Antibody swaps against UPF0102 protein CFX1CAM_1078

The starting design is an antibody Fv that sits across a helical face and an adjoining strand-and-loop segment of its target, UPF0102 protein CFX1CAM_1078 from Chloroflexota. All structures and outcomes here are computed predictions, untested by experiment.

Target: MTYQKRIGKIGEAIAAKHLASKGYQILDQNFTSRFGEIDLVALDKDCVAFVEVKTRTSVGFGHPEESITESKLEKLENTALLWLEAHPEAPDDWRIDVIAILLDHQDNLRELKHFVNTI

Starting design: VH: EVQLVQSGAEVKKPGESLKISCKGSGYTFTSSSIGWVRQMPGKGLEWMGMIFLRNSKTYYSEKFKVQVTISADKSISTAYLQWSSLKASDTAMYYCARSDYSNTDPLQYWGQGTLVTVSS VL: DIVMTQTPLSLSVTPGQPASISCRSSQSLVSSNGITFLHWYLQKPGQSPQLLIYEASNRESGVPDRFSGSGSGTDFTLKISRVEAEDVGVYYCMQSRDGPITFGQGTKVEIK

A model of the two together, with the target as the first chain:
């Protein structure tokens, strides 16, 4: 397992635990479509949150959520719509969230930011 | 039984408008997208675009983006492919298609096709 | 757009003999999760395309077991172990890894 793949899996696990601690129900992980991939799908009461998890070990230029392009957002939206089509039992309300995670060199959580409804 | 039933063949002149239909039955219409595929006479298959039926969002192949309009009427379980001004080069067979496998979208179910002939 | 290249474009097969069709993509069709976005279709004369194989190797319901699919990354193969008269038509590979969907050029299979 490569360093970046390992770091990403650690970040996703931390994000899932964060969401669960806030009362979200995890509905799916690593959903893949022809438009792209969604890291986490979680139920926040009657709203489905499609969550992009960004994991870093150092702080670069800007915050992770600032790197979402119109093209990337389009892919996330299309992938979310495909998930909803596959799950007709899910609520009609949905959104896209970002969870930004900073790890130290020992893979310990230094910072977690949850950006709700990041369009 | 899942079925996609398309409107009948059309013979048109250049410059005329046209709207062809694809009616879905045997499944929950909004539980999958509908895609459109063109086949010019004696040629292969070309994917044109699709519509997400949950919110009517469309996604087009760049080649077709300004040439056609994809739409739907959910109340009658019907998707549409529309031209505002036909050209002779639009002569082709047009298929609608969908899949139960939304993540890889293998185009599992196909309509019978609608032949559109555009000539003077 | 992902370019799909089929070889051969035409095949003439003696009944009962095997046939093999190759499909190559301009970029990998395998996701990070190992899901393969490559599918095979048969269009019989005068008919709509029908799905044969989805996700590289899975036969669609009702497809005879003489059809099999294999491959990974950018190279994929459809095999027919014993060609029958009803197998005549044009075979297409299709990728759904990255929208828009694209098809190969088609391989016409005839009985000689």
């Amino acid at each position: 397992m490569t360093y970046q793949k390992r770091i990403g899996k650690i970040g996703e696990a931390i994000a899932a635990k964060h969401l669960a601690s806030k009362g979200y129900q995890i509905l799916d992980q690593n959903f893949t479509s022809r438009f792209g991939e969604i890291d986490l799908v979680a139920l926040d009461k009657d709203c489905v949150a499609f969550v992009e998890v960004k994991t870093r070990t150092s702080v670069g230029f800007g915050h992770p959520e600032e790197s979402i392009t119109e093209s990337k957002l389009e892919k996330l939206e299309n992938t979310a719509l495909l998930w909803l089509e596959a799950h007709p039992e899910a609520p009609d309300d949905w959104r896209i969230d970002v969870i930004a995670i900073l790890l130290d060199h020992q893979d310990n959580l230094r910072e977690l930011k949850h950006f709700v409804n990041t369009i | 039984e899942v079925q996609l039933v398309q409107s009948g063949a059309e013979v048109k002149k250049p410059g005329e408008s046209l709207k062809i239909s694809c009616k879905g039955s045997g499944y929950t219409f909004t539980s999958s997208s509908i895609g459109w595929v063109r086949q010019m006479p004696g040629k292969g298959l070309e994917w044109m675009g699709m519509i997400f039926l949950r919110n009517s969002k469309t996604y087009y192949s760049e080649k077709f983006k300004v040439q056609v309009t994809i739409s739907a009427d959910k109340s009658i379980s019907t998707a549409y492919l529309q031209w505002s001004s036909l050209k002779a080069s639009d002569t082709a067979m047009y298929y609608c298609a969908r899949s139960d496998y939304s993540n890889t979208d293998p185009l599992q179910y196909w309509g019978q096709g609608t032949l559109v002939t555009v000539s003077s | 757009d992902i370019v799909m290249t089929q070889t051969p474009l035409s095949l003439s097969v003696t009944p009962g003999q095997p046939a093999s069709i190759s499909c190559r993509s301009s970029q990998s069709l395998v996701s990070s999760n190992g899901i393969t976005f490559l599918h095979w279709y048969l269009q019989k004369p005068g008919q709509s395309p029908q799905l044969l194989i989805y996700e590289a190797s899975n036969r669609e319901s009702g497809v005879p077991d003489r059809f099999s699919g294999s491959g990974s990354g950018t190279d994929f193969t459809l095999k027919i172990s014993r060609v029958e008269a009803e197998d005549v038509g044009v075979y297409y590979c299709m990728q759904s890894r990255d929208g828009p969907i694209t098809f190969g050029q088609g391989t016409k299979v005839e009985i000689k």

Numbering is sequential along each chain. Heavy-chain Phe52 lies against target Phe35, Asn78, Leu81 and Leu82, while heavy-chain Arg54 forms a salt bridge with target Asp92. Both antibody chains gather around target Arg34, and light-chain Arg97 pairs with target Glu37. Each variant is made from the running best and compared with it.

What does heavy-chain S31Q/D105Y do?

Prediction: Predicted affinity increases, and this becomes the running best. In CDR-H3, Tyr105 gives up aspartate's salt bridge to target Arg34 but still lies against it and also reaches target Leu82. In CDR-H1, Gln31 only grazes the target, as serine did. Heavy-chain Ser33 adds a hydrogen bond to target Glu85. Broader nonpolar contact may help, but neither swap is tested alone.

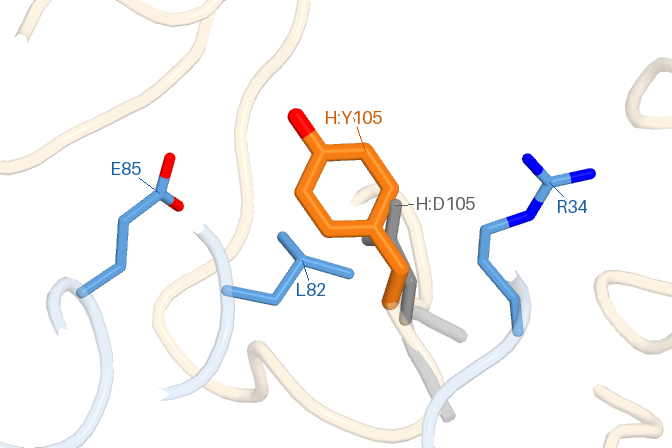
Heavy-chain D105Y, with the old side chain gray, the new one orange and target Arg34, Leu82 and Glu85 blue. Only one of the repeated predictions is pictured each time, with dashes for its possible hydrogen bonds; the discussion ignores those that don't recur across predictions.

What about heavy-chain R54Y/S102D with light-chain S31R/F37Y?

Prediction: Predicted affinity falls sharply, with no reliable placement of the antibody. Heavy-chain Tyr54 cannot replace arginine's salt bridge to target Asp92, and heavy-chain Asp102 puts negative charge near target Glu85. Either could hurt, as could the light-chain swaps beside target Thr32.

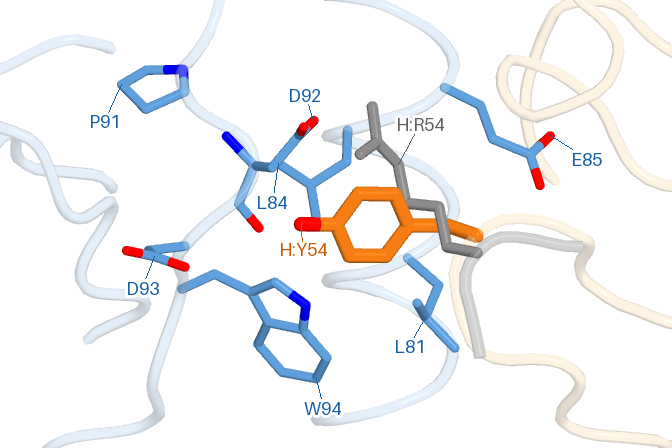
Heavy-chain R54Y, overlaid on the earlier pose, near target Leu81, Leu84 and Asp92.

How does heavy-chain K57R fare?

Prediction: Predicted binding is essentially unchanged, so lysine stays. In CDR-H2, Lys57 forms a salt bridge with target Glu74 and a hydrogen bond with Asn78. Arginine pairs with target Glu77 instead and keeps the packing against Glu77 and Leu81, apparently an even trade.

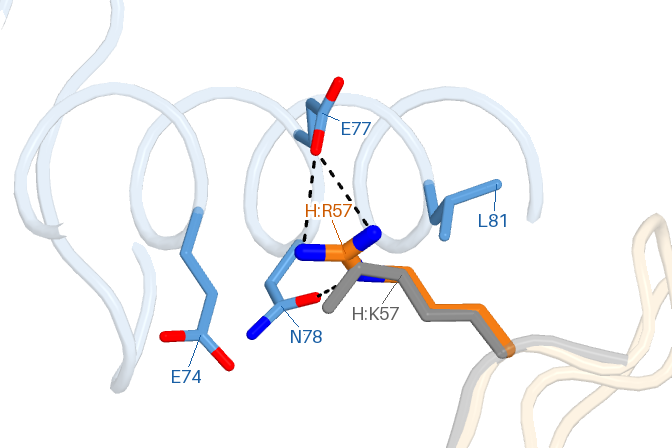
Heavy-chain K57R beside target Glu74, Glu77, Asn78 and Leu81.

What follows from heavy-chain F52L/R54F/N103G/P106F?

Prediction: The predicted loss is large, and the bound arrangement is uncertain. The swaps remove Phe52's ring from the target's hydrophobic patch, Arg54's charge from beside target Asp92, and Asn103's side chain from target Phe31. Pro106 has no consistent contact, though it may shape CDR-H3.

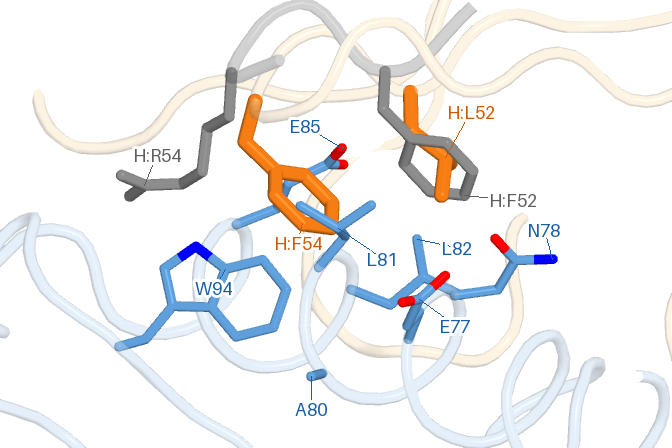
Heavy-chain F52L/R54F, overlaid on the earlier pose, near target Asn78, Leu81, Leu82 and Trp94.

What happens with heavy-chain Q31V/F52T/S102H/N103S?

Prediction: Predicted affinity is far lower, and no dependable complex emerges. Threonine is probably too small to cover target Phe35, Leu81 and Leu82 as Phe52 does, but the other three swaps may share the blame.

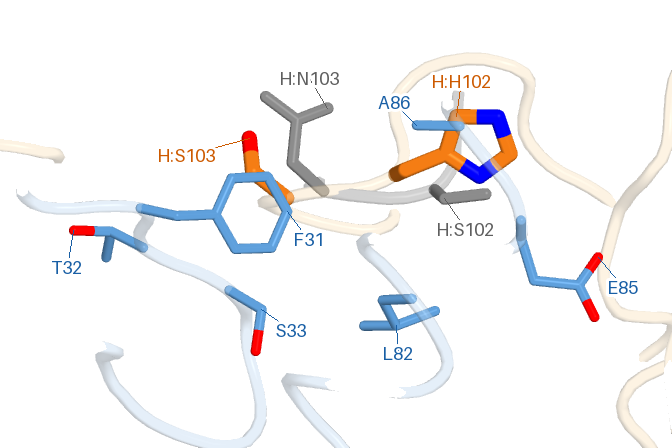
Heavy-chain S102H/N103S near target Phe31, Thr32, Leu82 and Glu85.

How does heavy-chain F52N/N55D/N103V/Y105W compare?

Prediction: The predicted effect is strongly negative, leaving the new contacts unknown. Polar Asn52 replaces a ring on a nonpolar surface, and Asp55 brings charge beside target Leu81. Both seem poor matches, though Val103 and Trp105 also alter residues that meet target Arg34.

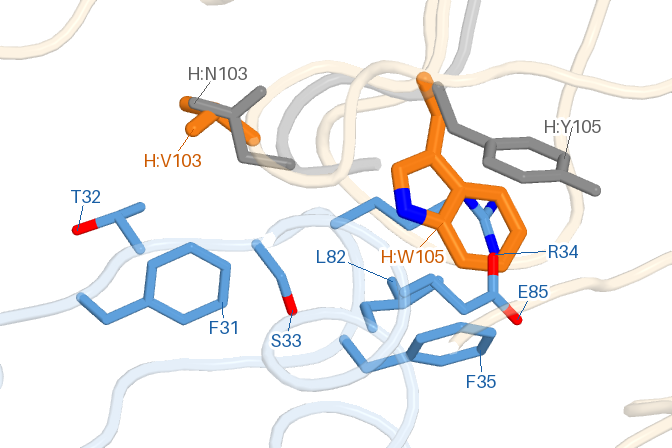
Heavy-chain N103V/Y105W, overlaid on the earlier pose, near target Phe31, Arg34 and Leu82.

What does heavy-chain S102K do?

Prediction: Predicted binding is improved, and the swap joins the running best. Ser102 in CDR-H3 rests against target Leu82 and Ala86. Lysine keeps both contacts, lies along target Glu85 and forms a salt bridge with it. A long, positive side chain plausibly suits this acidic spot on the helix.

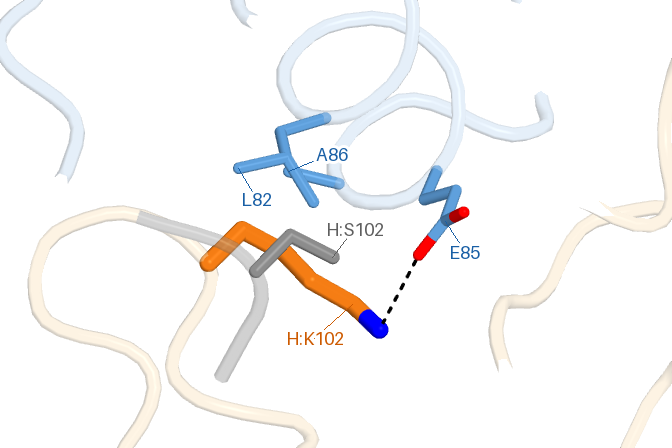
Heavy-chain S102K beside target Leu82, Glu85 and Ala86.

What about heavy-chain Y59D with light-chain I101Y?

Prediction: Predicted affinity decreases steeply, and the antibody cannot be placed with confidence. Heavy-chain Tyr59 lies against target Phe35, a contact that a small acid is unlikely to replace. Light-chain Ile101 only brushes target Arg34, where tyrosine might be too bulky.

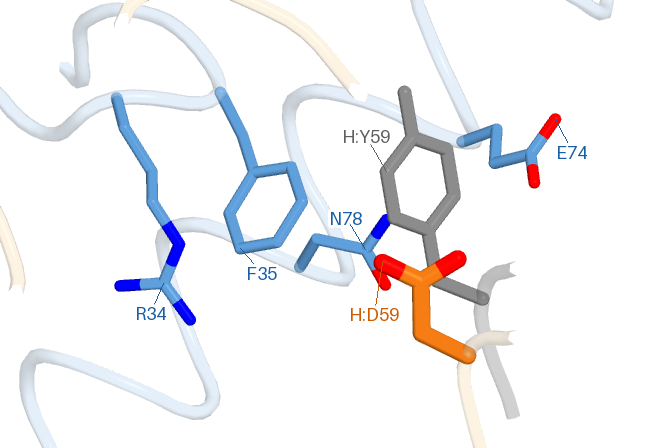
Heavy-chain Y59D near target Arg34, Phe35, Glu74 and Asn78.

How does heavy-chain N103W fare with light-chain S96W?

Prediction: There is a large predicted loss, with no trustworthy pose. Heavy-chain Asn103 hydrogen-bonds to the backbone of target Thr32 and Arg34, and light-chain Ser96 bonds to Arg34 through its own backbone. Two tryptophans may crowd this close fit.

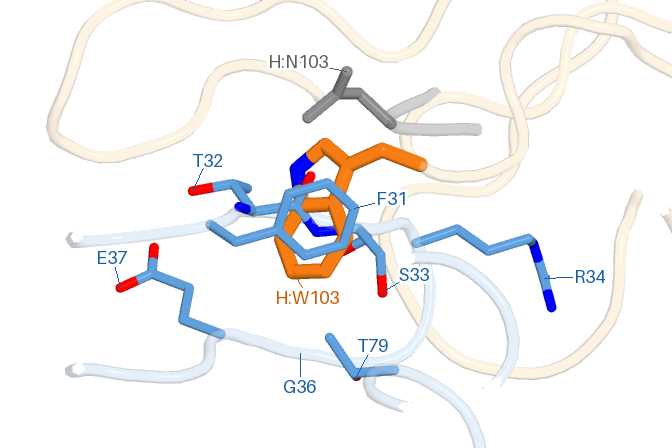
Heavy-chain N103W, overlaid on the earlier pose, near target Phe31, Thr32, Ser33 and Arg34.

What happens with heavy-chain Y105E?

Prediction: Predicted affinity stays about level, and the running best keeps tyrosine. Glutamate still touches target Arg34 and Leu82 and adds a salt bridge to Arg34. Heavy-chain Gln31 gains hydrogen bonds to the target backbone, while heavy-chain Met50 and Lys102 lose packing. These changes may cancel, and the ring at 105 appears dispensable.

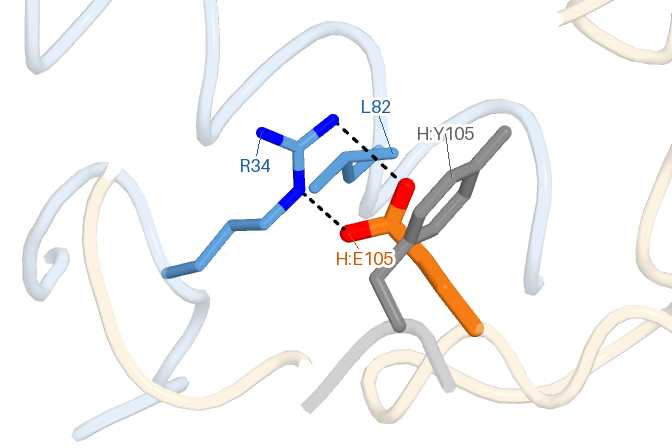
Heavy-chain Y105E beside target Arg34 and Leu82.

What does light-chain F37W do?

Prediction: Predicted binding is greatly reduced. Phe37 in CDR-L1 rests on target Ser33 and Arg34, whereas tryptophan meets Thr32 and Ser33. Elsewhere, heavy-chain Lys102 loses packing and its salt bridge to target Glu85. The larger ring may shift how the antibody sits, though the contacts do not fully explain so large a drop.

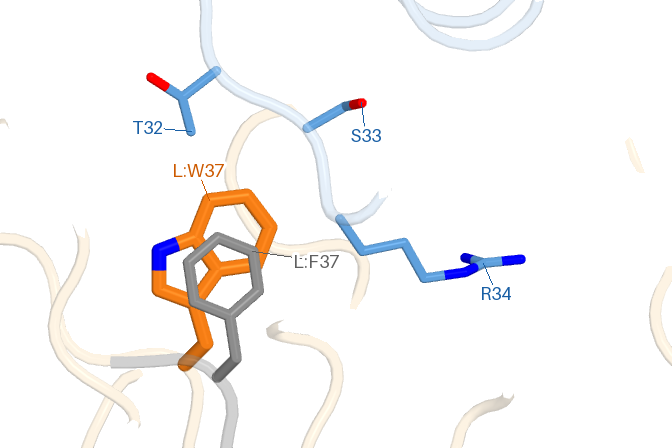
Light-chain F37W beside target Thr32, Ser33 and Arg34.

How does heavy-chain R54G/Y59M compare?

Prediction: Predicted affinity is much lower, and the modelled complex is unreliable. Glycine has no side chain to cover target Leu81 and Leu84 or pair with Asp92, and methionine replaces the ring against target Phe35. Either CDR-H2 swap could be responsible.

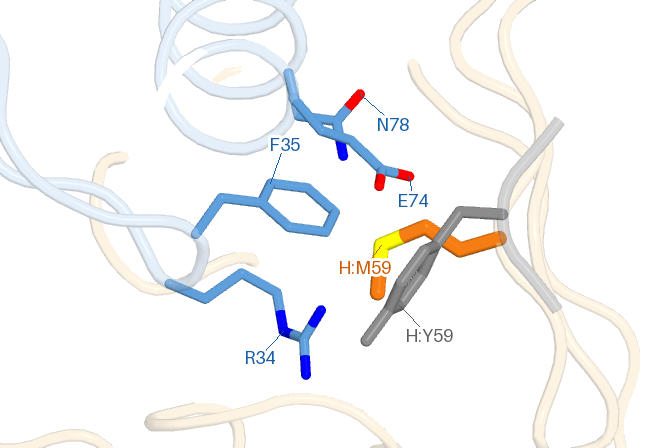
Heavy-chain Y59M, overlaid on the earlier pose, near target Arg34, Phe35 and Asn78.

What follows from heavy-chain S33Y?

Prediction: This single swap brings a large predicted loss and leaves the pose unresolved. Ser33 in CDR-H1 holds target Glu85 with hydrogen bonds from both backbone and side chain. Tyrosine also has a hydroxyl, but its ring probably cannot fit so close to the helix.

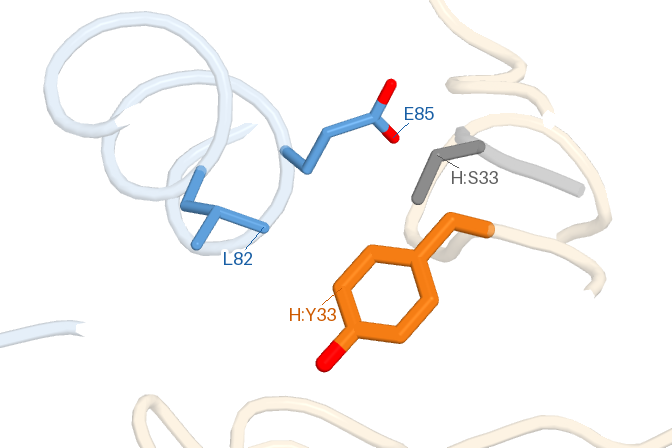
Heavy-chain S33Y beside target Leu82 and Glu85.

What about heavy-chain Y101G/Y105E/Q108K with light-chain P100T?

Prediction: The predicted effect is positive, and all four swaps enter the running best. Heavy-chain Glu105 again adds a salt bridge to target Arg34 while keeping contact with Leu82. Heavy-chain Gly101 skims target Glu85 and Ala86, where tyrosine made no lasting contact. Before and after, heavy-chain position 108 has no regular contact and light-chain position 100 just grazes target Arg34. Since Y105E alone was neutral, the gain seems to need at least one of its companions. Glycine might let CDR-H3 settle differently, but the contacts do not decide this.

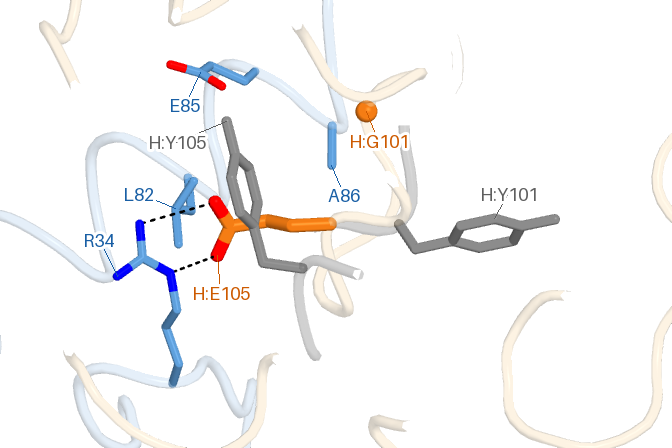
Heavy-chain Y101G/Y105E near target Arg34, Leu82, Glu85 and Ala86.

How does heavy-chain R54M/N103F fare?

Prediction: Predicted affinity decreases greatly. Met54 still covers target Leu81 and Leu84 but loses the salt bridge to Asp92. Phe103 lies against target Phe31 and Thr32 but loses asparagine's hydrogen bond to the Thr32 backbone. Packing survives at both sites, suggesting that at least one of these polar links matters.

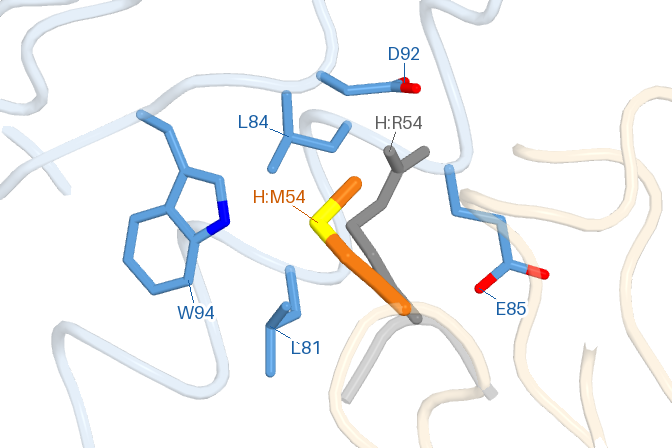
Heavy-chain R54M near target Leu81, Leu84 and Asp92.

The best design overall carries heavy-chain S31Q/Y101G/S102K/D105E/Q108K and light-chain P100T. Its predicted affinity is far higher than the starting design's, and its interface is modelled with confidence.

Final design: VH: EVQLVQSGAEVKKPGESLKISCKGSGYTFTQSSIGWVRQMPGKGLEWMGMIFLRNSKTYYSEKFKVQVTISADKSISTAYLQWSSLKASDTAMYYCARSDGKNTEPLKYWGQGTLVTVSS VL: DIVMTQTPLSLSVTPGQPASISCRSSQSLVSSNGITFLHWYLQKPGQSPQLLIYEASNRESGVPDRFSGSGSGTDFTLKISRVEAEDVGVYYCMQSRDGTITFGQGTKVEIK

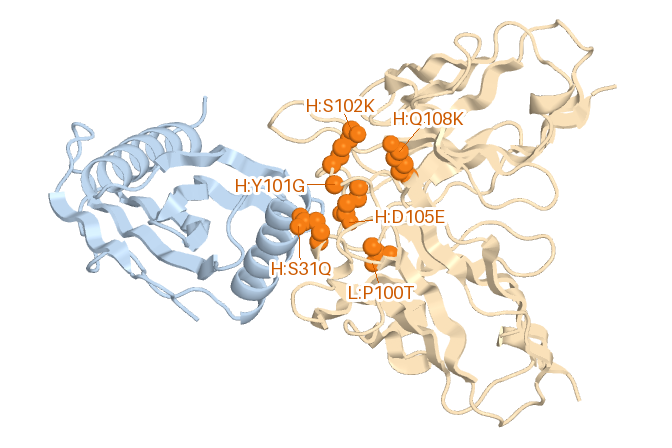
The whole final complex, with the target pale blue, the antibody pale orange and side chains that differ from the start as orange spheres.

On the target's hydrophobic patch of Phe35, Leu81 and Leu82, the predictions favor keeping the aromatic heavy-chain Phe52 and Tyr59, although each was changed only alongside other swaps. Around it they favor long, positive side chains facing acids: heavy-chain Arg54 at target Asp92, and lysine or arginine at heavy-chain 57 near target Glu74 and Glu77. Heavy-chain Lys102 gives a predicted gain beside target Glu85, though it is not among the final design's main contacts. That part of the helix is held by the small heavy-chain Ser33 and by heavy-chain Gln31.

Along target Phe31 to Arg34, the predictions favor a close fit: a compact hydrogen-bonding asparagine at heavy-chain 103, phenylalanine at light-chain 37, and glutamate or tyrosine at heavy-chain 105 to span target Arg34 and Leu82. They argue most directly against added bulk at heavy-chain 33 and light-chain 37. They also disfavor combinations that strip the CDR-H2 rings, remove the charge of heavy-chain Arg54 or crowd the target's Arg34 loop.